Biochemist: How does an antibody grip a site where charged arginines sit among exposed backbone and nonpolar side chains? That is the problem posed by our target, a DUF4160 domain-containing protein from Burkholderiales.

The target sequence is: MASLRHQHLRLVVYPNDHPPPHTHVIGPGWEIRVELSHPPALLTIGGPAKASDVTTALLAVAAHLAPLRALWRQLHD

The starting Fv is: VH: QVQLVQSGAEVKKPGASVKVSCKAFGYTFTDDFIHWVRQAPGQGLEWVGWINPNNGETNYAQKFQGRVTMTRDTSISTAYMELSRLRSDDTAVYYCAREDDKEQYFDIWGQGTMVTVSS VL: DIQMTQSPSSVSASVGDRVTIACRASESVDGWLNWYQQRPGKAPQLLIYAASNLQSGVPSRFSGSGSGTDFTLTINSLQPEDFATYYCQQTGSDSLTFGGGTKLEIK

The predicted pose of the binder on its target:
Amino acid sequence: MASLRHQHLRLVVYPNDHPPPHTHVIGPGWEIRVELSHPPALLTIGGPAKASDVTTALLAVAAHLAPLRALWRQLHD
Amino acid sequence: QVQLVQSGAEVKKPGASVKVSCKAFGYTFTDDFIHWVRQAPGQGLEWVGWINPNNGETNYAQKFQGRVTMTRDTSISTAYMELSRLRSDDTAVYYCAREDDKEQYFDIWGQGTMVTVSS
Amino acid sequence: DIQMTQSPSSVSASVGDRVTIACRASESVDGWLNWYQQRPGKAPQLLIYAASNLQSGVPSRFSGSGSGTDFTLTINSLQPEDFATYYCQQTGSDSLTFGGGTKLEIK
């Protein structure tokens, strides 16, 4: 796996995940899967994330979209 | 058996630099962030910064900005922390610690490296 | 930086006692709060992560609670091996901070 950090959030790309290209945004007790599209798109919410957590996750992924796509290619190509 | 093994104790004079190593065993070194935490004798824990071993990105506590450099060598699974322009209040045990891959806690700690700065 | 205030700074207690340690953040850290135990001469060890989750292998007499700015570590039925220093740690900002520690001493 590989990860980046946006402020306090960890954005993780796993080698065993299936397409579409996506990242996991990790929060306290929750995990949000975000598609690495332009703009990033919500895939799933795991755990008790608030609406503001989803917004924060999408913005974090948008801020790192190019390097996250590069990590996906590194682990899956 | 996952572990972090640090380099030995150092004695330095004010104005010098020190470089502490932290070698990872039993896991994929590039998967997890490495943090550095120091503890002066009889005092609490103080976060110094982190390095992402995958890409070499770092983040330092403001107090250490300009004096600390964190690096890694992925070929030998080793992280490094270098602290420059040492002063006596840098005397501390320096720990490296691995951040968990899901949660932001330090699950594995090195044994600590004592750095003594004295004239 | 988010300041973490731990109280009390020390506590004397007997085996079998219930001990409560408080940690207050200067601004919200949501649930990003961890508790560590440190025995003399040893590296810290994780007890509680994300405010209330017990780390694997940690005795069930330890528990954590709280969210936002106010957090509590509770030790039910204190054991001889629990005499140590306890630290809270916030990871809710890009600059991590620890509380000042609480030394738990045998009475």

Structural biologist: Every structure and binding effect here comes from computational prediction, with nothing measured. H: and L: mark the antibody's heavy and light chains, and unprefixed residues are the target's. Numbering is sequential along each chain.

Biochemist: With the start as the running best, what does H:p.Asp31Leu/H:p.Asn55Phe do?

Structural biologist: It is predicted to bind far worse. Originally, H:Asp31 in CDR-H1 rests against Met1, while H:Asn55 in CDR-H2 grazes Leu4. Both become hydrophobic, but the variant cannot be placed reliably, so its new contacts are unknown.

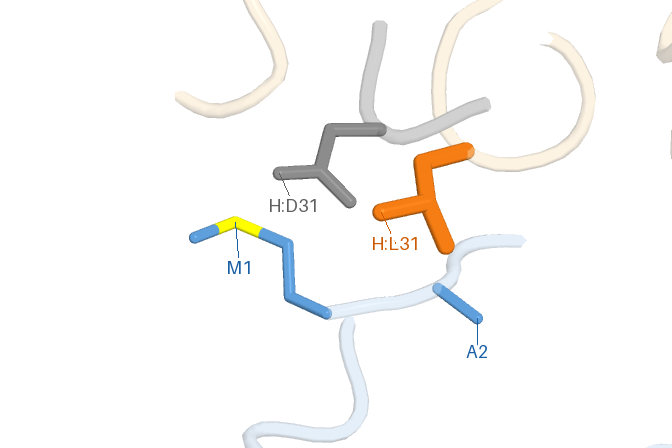
H:p.Asp31Leu is shown with the old side chain in gray, the new one in orange, and target Met1 and Ala2 in blue. These views use one predicted model apiece and draw its polar contacts as dashes; a bond that most other predictions lack is treated as absent in the text.

Biochemist: And H:p.Phe33Gln/H:p.Asp100Glu?

Structural biologist: The modelled interface deteriorates sharply. The H:Phe33 ring lies against Ser3 and Arg5, and the backbone of H:Asp100 in CDR-H3 hydrogen-bonds to Arg10. Glutamine may be a poor substitute for an aromatic face beside arginine, though no dependable structure emerges to check that.

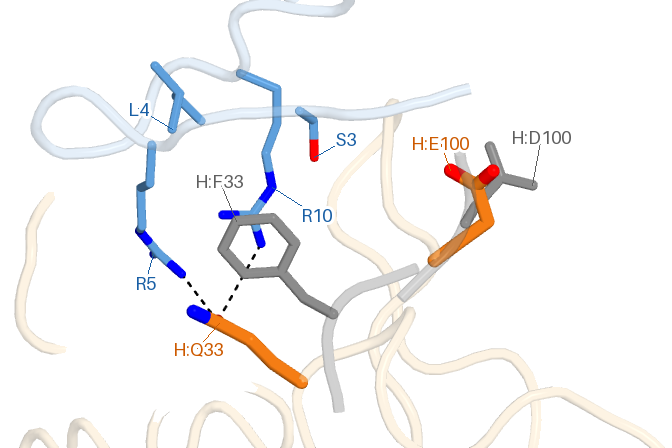
H:p.Phe33Gln/H:p.Asp100Glu appears with target Ser3, Leu4, Arg5 and Arg10.

Biochemist: What about L:p.Trp32Leu/L:p.Gly92Thr?

Structural biologist: That pair is predicted to be strongly deleterious. L:Trp32 in CDR-L1 spans His8, Ile26, Gly27 and Pro28, while L:Gly92 in CDR-L3 just reaches His8. The new arrangement is uncertain, but leucine probably covers less surface, and threonine may crowd the loop.

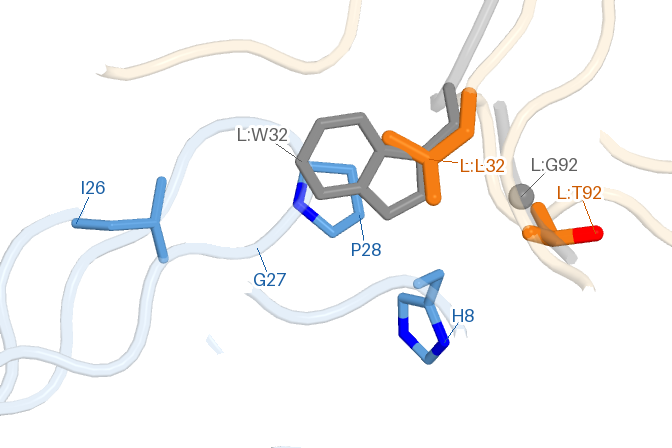
L:p.Trp32Leu/L:p.Gly92Thr is drawn with target His8, Ile26, Gly27 and Pro28.

Biochemist: How does H:p.Phe33Tyr/H:p.Asp101Ile fare?

Structural biologist: It is predicted to bind worse. The ring beside Ser3 and Arg5 gains a hydroxyl, and a branched hydrocarbon replaces H:Asp101, which contacts Met1 and bonds to Arg10 through its backbone. With the resulting complex unresolved, I cannot blame either alone.

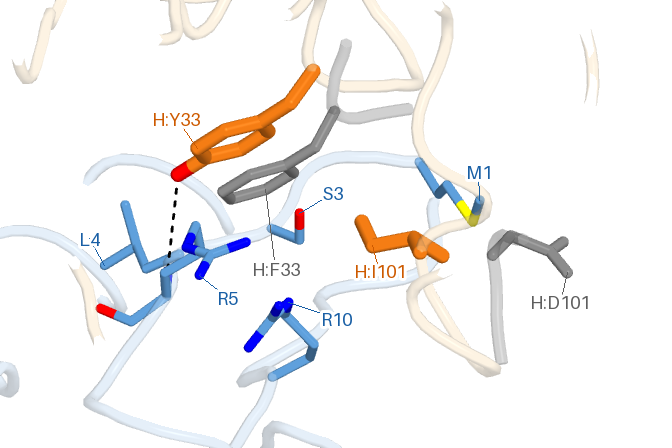
H:p.Phe33Tyr/H:p.Asp101Ile is shown near target Met1, Ser3, Arg5 and Arg10.

Biochemist: What happens with L:p.Gly92Asp/L:p.Ser93Thr?

Structural biologist: This is predicted to impair binding severely. Both original residues only brush His8, and the variant has no trustworthy placement, so contacts don't explain it. Both variants replacing L:Gly92 suffer, which might reflect a need for glycine's small size or flexibility.

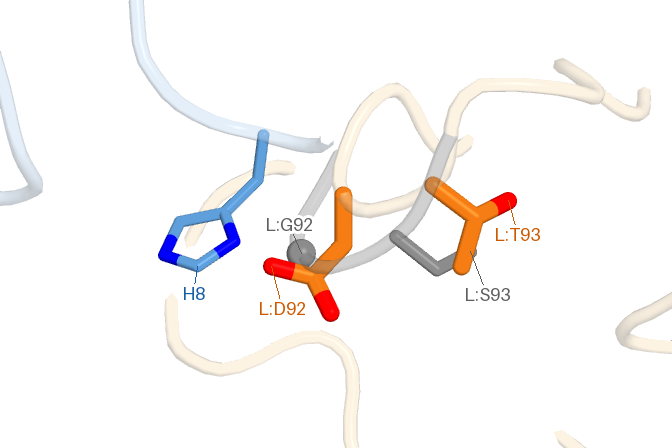
L:p.Gly92Asp/L:p.Ser93Thr appears beside target His8.

Biochemist: And H:p.Asp31Asn/L:p.Ser93Asp?

Structural biologist: The modelled interface deteriorates. One negative charge disappears beside Met1, and another appears at a position skimming His8. Where the new side chains settle is unclear, as is the cause.

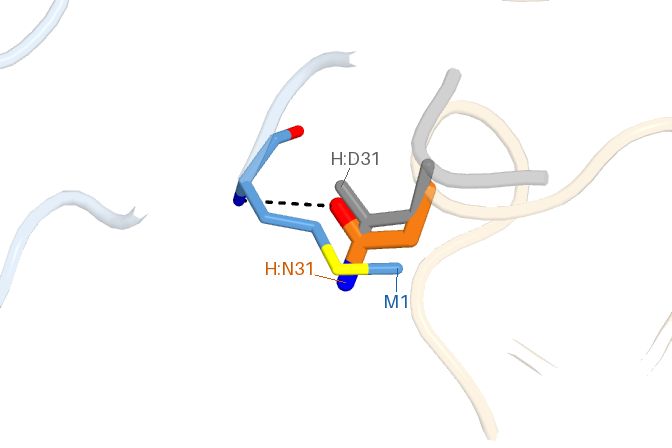
H:p.Asp31Asn is drawn beside target Met1.

Biochemist: What comes of H:p.Asp100Tyr/L:p.Trp32Lys?

Structural biologist: Predicted binding is much worse. A bulky ring arrives where the backbone bonds to Arg10, and a flexible cation replaces the indole against His8 and Pro28. Either could disturb the fit, but the variant's geometry is too uncertain to tell.

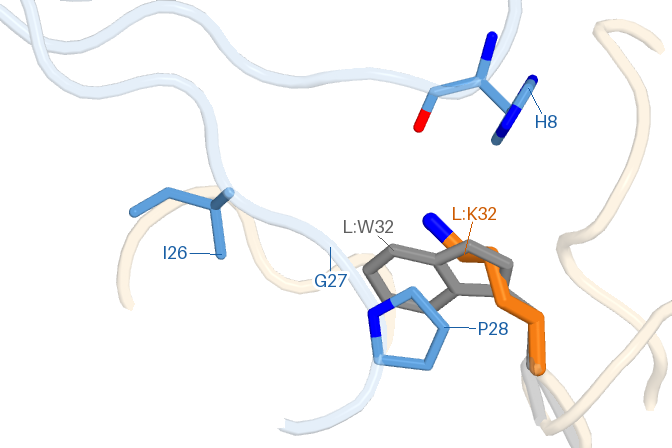
L:p.Trp32Lys is laid onto the earlier design's pose, with target His8, Ile26, Gly27 and Pro28.

Biochemist: How about H:p.Glu99Tyr/H:p.Asp101Tyr?

Structural biologist: It is predicted to be highly deleterious. In the running best, H:Glu99 forms salt bridges with Arg5 and Arg10, and H:Asp101 meets Met1 and Arg10. No convincing complex emerges, plausibly because two neutral tyrosines cannot balance those arginines.

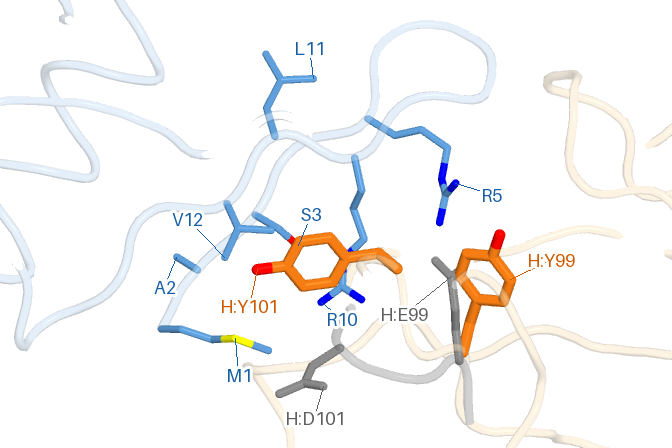
H:p.Glu99Tyr/H:p.Asp101Tyr is overlaid on the earlier pose, near target Met1, Arg5 and Arg10.

Biochemist: And H:p.Asp31Ile/H:p.Lys102Phe?

Structural biologist: This variant is predicted to bind far worse. H:Asp31 normally touches Met1, while H:Lys102 lies loosely near Arg10, Tyr14, Ile26 and Glu31. Removing a positive charge near Glu31 may hurt, although the replacements cannot be located with confidence.

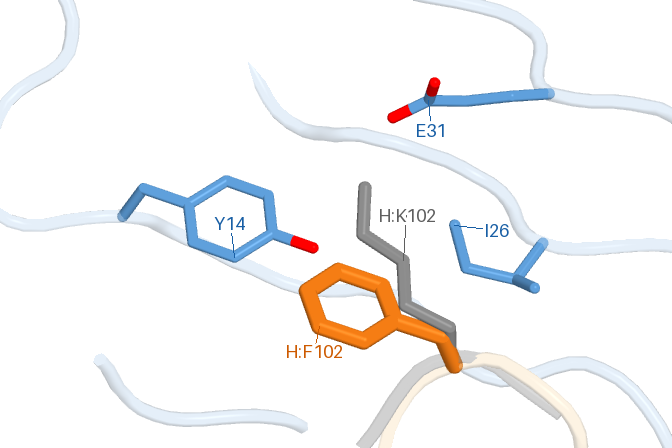
H:p.Lys102Phe is shown with target Tyr14, Ile26 and Glu31.

Biochemist: What does H:p.Asn54Phe/H:p.Asp100Gly do?

Structural biologist: The modelled interface improves greatly, making this the running best. Where H:Asn54 hardly reaches Ala2 and Leu71, phenylalanine nestles against both, a reasonable match for nonpolar surface. H:Gly100 keeps the backbone bond to Arg10, which needs no side chain.

Elsewhere, H:Glu103 gains contact with Pro28 and a hydrogen bond to the Gly29 backbone, and H:Gln104 bonds to Arg5, while L:Trp32 loses Ile26. Glycine may let CDR-H3 resettle, but the two mutations' contributions cannot be separated.

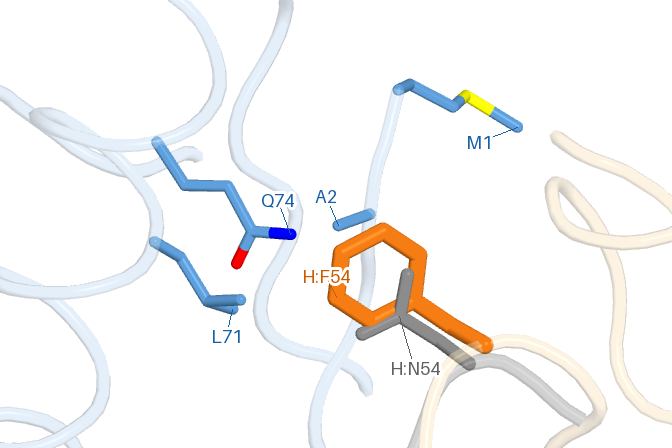
H:p.Asn54Phe appears with target Met1, Ala2, Leu71 and Gln74.

Biochemist: On that background, what about H:p.Trp50Asp/L:p.Trp32Val?

Structural biologist: It is predicted to impair binding greatly. H:Trp50 lies against Arg5, and L:Trp32 now covers His8, Leu9, Gly27 and Pro28. Aspartate could in principle pair with arginine, but no reliable binding mode appears. Losing two broad rings is the likely cost.

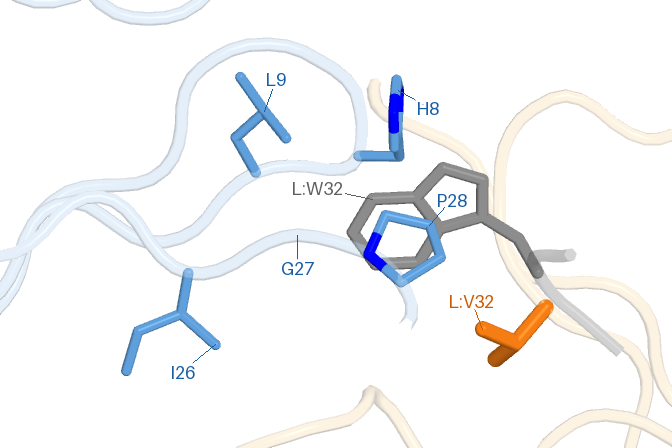
L:p.Trp32Val is drawn with target His8, Leu9, Ile26, Gly27 and Pro28.

Biochemist: And H:p.Trp50Leu/H:p.Gly100Ala?

Structural biologist: Again, predicted binding is far worse. Leucine removes an aromatic face from Arg5, and alanine adds a methyl where the backbone meets Arg10. Lost packing or a restricted loop could be responsible, though the new contacts are undetermined.

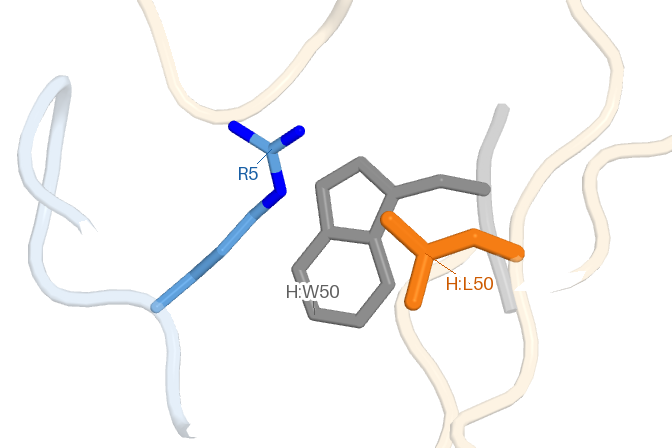
H:p.Trp50Leu is shown beside target Arg5.

Biochemist: How does H:p.Asp32Asn/H:p.Glu99His compare?

Structural biologist: It is predicted to be strongly deleterious. In the running best, H:Asp32 makes a salt bridge with Arg10, and H:Glu99 with Arg5. Both acids go, so I suspect lost charge pairing, without a credible structure to confirm it.

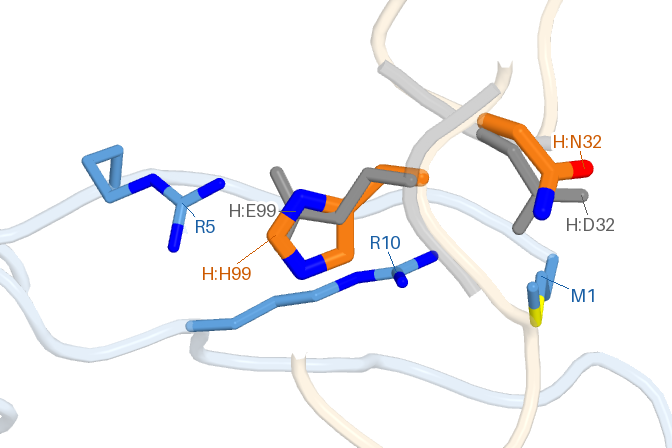
H:p.Asp32Asn/H:p.Glu99His is superimposed on the earlier pose, with target Met1, Arg5 and Arg10.

Biochemist: What about L:p.Asn53Arg/L:p.Leu96Ile?

Structural biologist: This pair is predicted to be beneficial, and both mutations join the running best. L:Asn53 in CDR-L2 has no persistent target contact, whereas the longer arginine reaches Gly29. Neither leucine nor isoleucine at L:96 steadily touches the target. Arginine's reach may explain the gain, but an indirect effect of isoleucine remains possible.

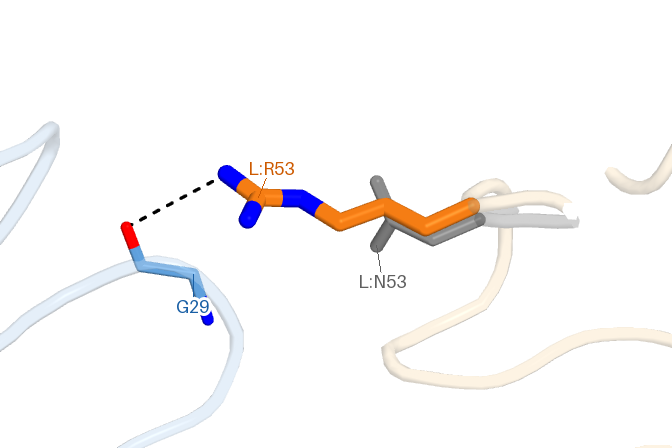
L:p.Asn53Arg appears beside target Gly29.

Biochemist: And H:p.Phe33Trp/H:p.Glu99Leu?

Structural biologist: The modelled interface deteriorates severely. H:Phe33 contacts Ser3, Arg5 and Arg10, but tryptophan meets Met1 instead, and leucine forfeits the H:Glu99 salt bridges to both arginines. The antibody shifts: H:Asn52 bonds to the Met1 backbone, H:Phe54 reaches Pro15 and Leu75, and H:Asp31 loses Met1 and Arg10. Those new contacts apparently cannot replace the grip on the arginines.

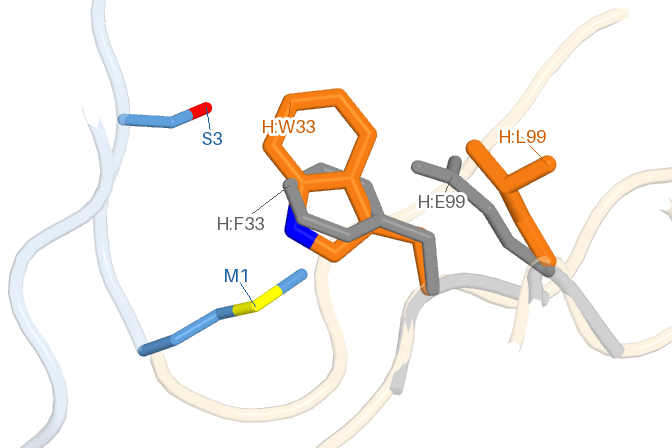
H:p.Phe33Trp/H:p.Glu99Leu is shown with target Met1 and Ser3, the old binder laid onto the new pose.

Biochemist: What happens with H:p.Asp32Asn/H:p.Gln104Val?

Structural biologist: It is predicted to bind better and becomes the running best. H:Asn32 gives up the Arg10 salt bridge and merely brushes Met1. H:Val104 loses glutamine's hydrogen bond and packing with Arg5, only grazing Arg5 and His8. The H:Asp31 backbone also releases Arg10.

Those losses don't explain a gain, but changes elsewhere may: the H:Lys102 backbone bonds to Arg10, H:Glu103 meets Ile26, and H:Phe54 reaches Gln74. Since H:p.Asp32Asn is tolerated here, its earlier partner, H:p.Glu99His, looks the likelier culprit in that variant.

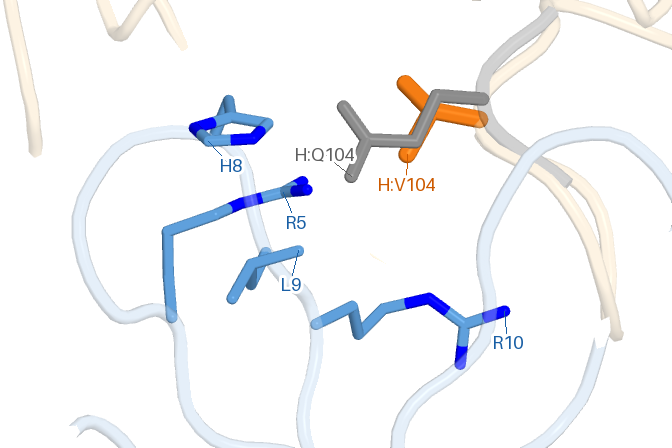
H:p.Gln104Val is drawn with target Arg5, His8, Leu9 and Arg10.

Biochemist: How about H:p.Asn32Ile/H:p.Asn55Leu?

Structural biologist: That is predicted to impair binding severely. Isoleucine presses more closely on Met1 than asparagine does, while leucine skims Ser3 and Leu4, much as H:Asn55 skims Leu4. Meanwhile H:Phe33 loses Arg10 and H:Asp101 loses Met1. Isoleucine may displace its neighbours, though these changes hardly explain so large a drop.

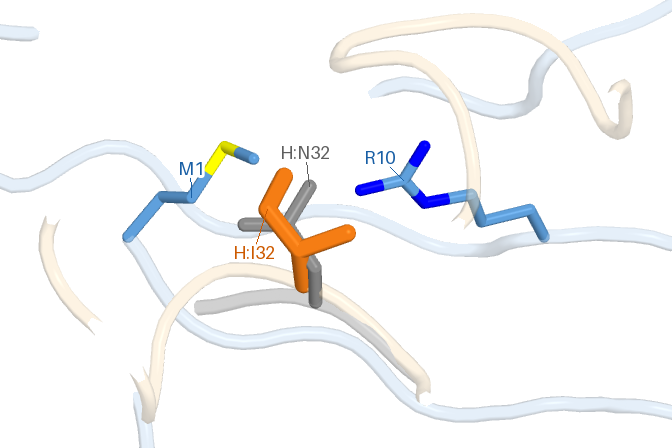
H:p.Asn32Ile appears with target Met1 and Arg10.

Biochemist: Which design is best overall?

Structural biologist: The one carrying H:p.Asp32Asn/H:p.Asn54Phe/H:p.Asp100Gly/H:p.Gln104Val and L:p.Asn53Arg/L:p.Leu96Ile. It is predicted to bind far better than the start, with a confidently modelled interface.

Its sequence is: VH: QVQLVQSGAEVKKPGASVKVSCKAFGYTFTDNFIHWVRQAPGQGLEWVGWINPFNGETNYAQKFQGRVTMTRDTSISTAYMELSRLRSDDTAVYYCAREGDKEVYFDIWGQGTMVTVSS VL: DIQMTQSPSSVSASVGDRVTIACRASESVDGWLNWYQQRPGKAPQLLIYAASRLQSGVPSRFSGSGSGTDFTLTINSLQPEDFATYYCQQTGSDSITFGGGTKLEIK

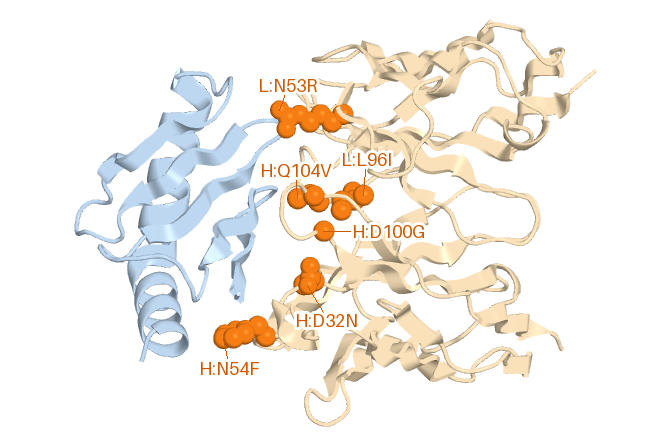
The whole final complex shows the target in pale blue and the binder in pale orange, with side chains differing from the start as orange spheres.

Biochemist: So what does this target want from a binder?

Structural biologist: The predictions favor acid and aromatic rings around Arg5 and Arg10: H:Glu99 pairs with both, H:Phe33 lies against both, and H:Trp50 flanks Arg5. The CDR-H3 backbone from H:Gly100 to H:Lys102 also holds Arg10, and that lysine pairs with Glu31. Polar H:Asp31, H:Asn52 and H:Glu103 hydrogen-bond to the backbone of Met1, Ser3 and Gly29, respectively.

Around that core, they favor the broad ring of L:Trp32 over His8, Leu9, Gly27 and Pro28, nonpolar H:Phe54 against Ala2, Leu71 and Gln74, and the long L:Arg53 reaching Gly29.

They disfavor variants that remove the H:Glu99 charge, replace H:Phe33 or either contacting tryptophan, enlarge L:Gly92 or H:Gly100, or put hydrophobic side chains at H:31, H:55 or H:101. Because every variant changes two residues, each single-position preference remains an inference.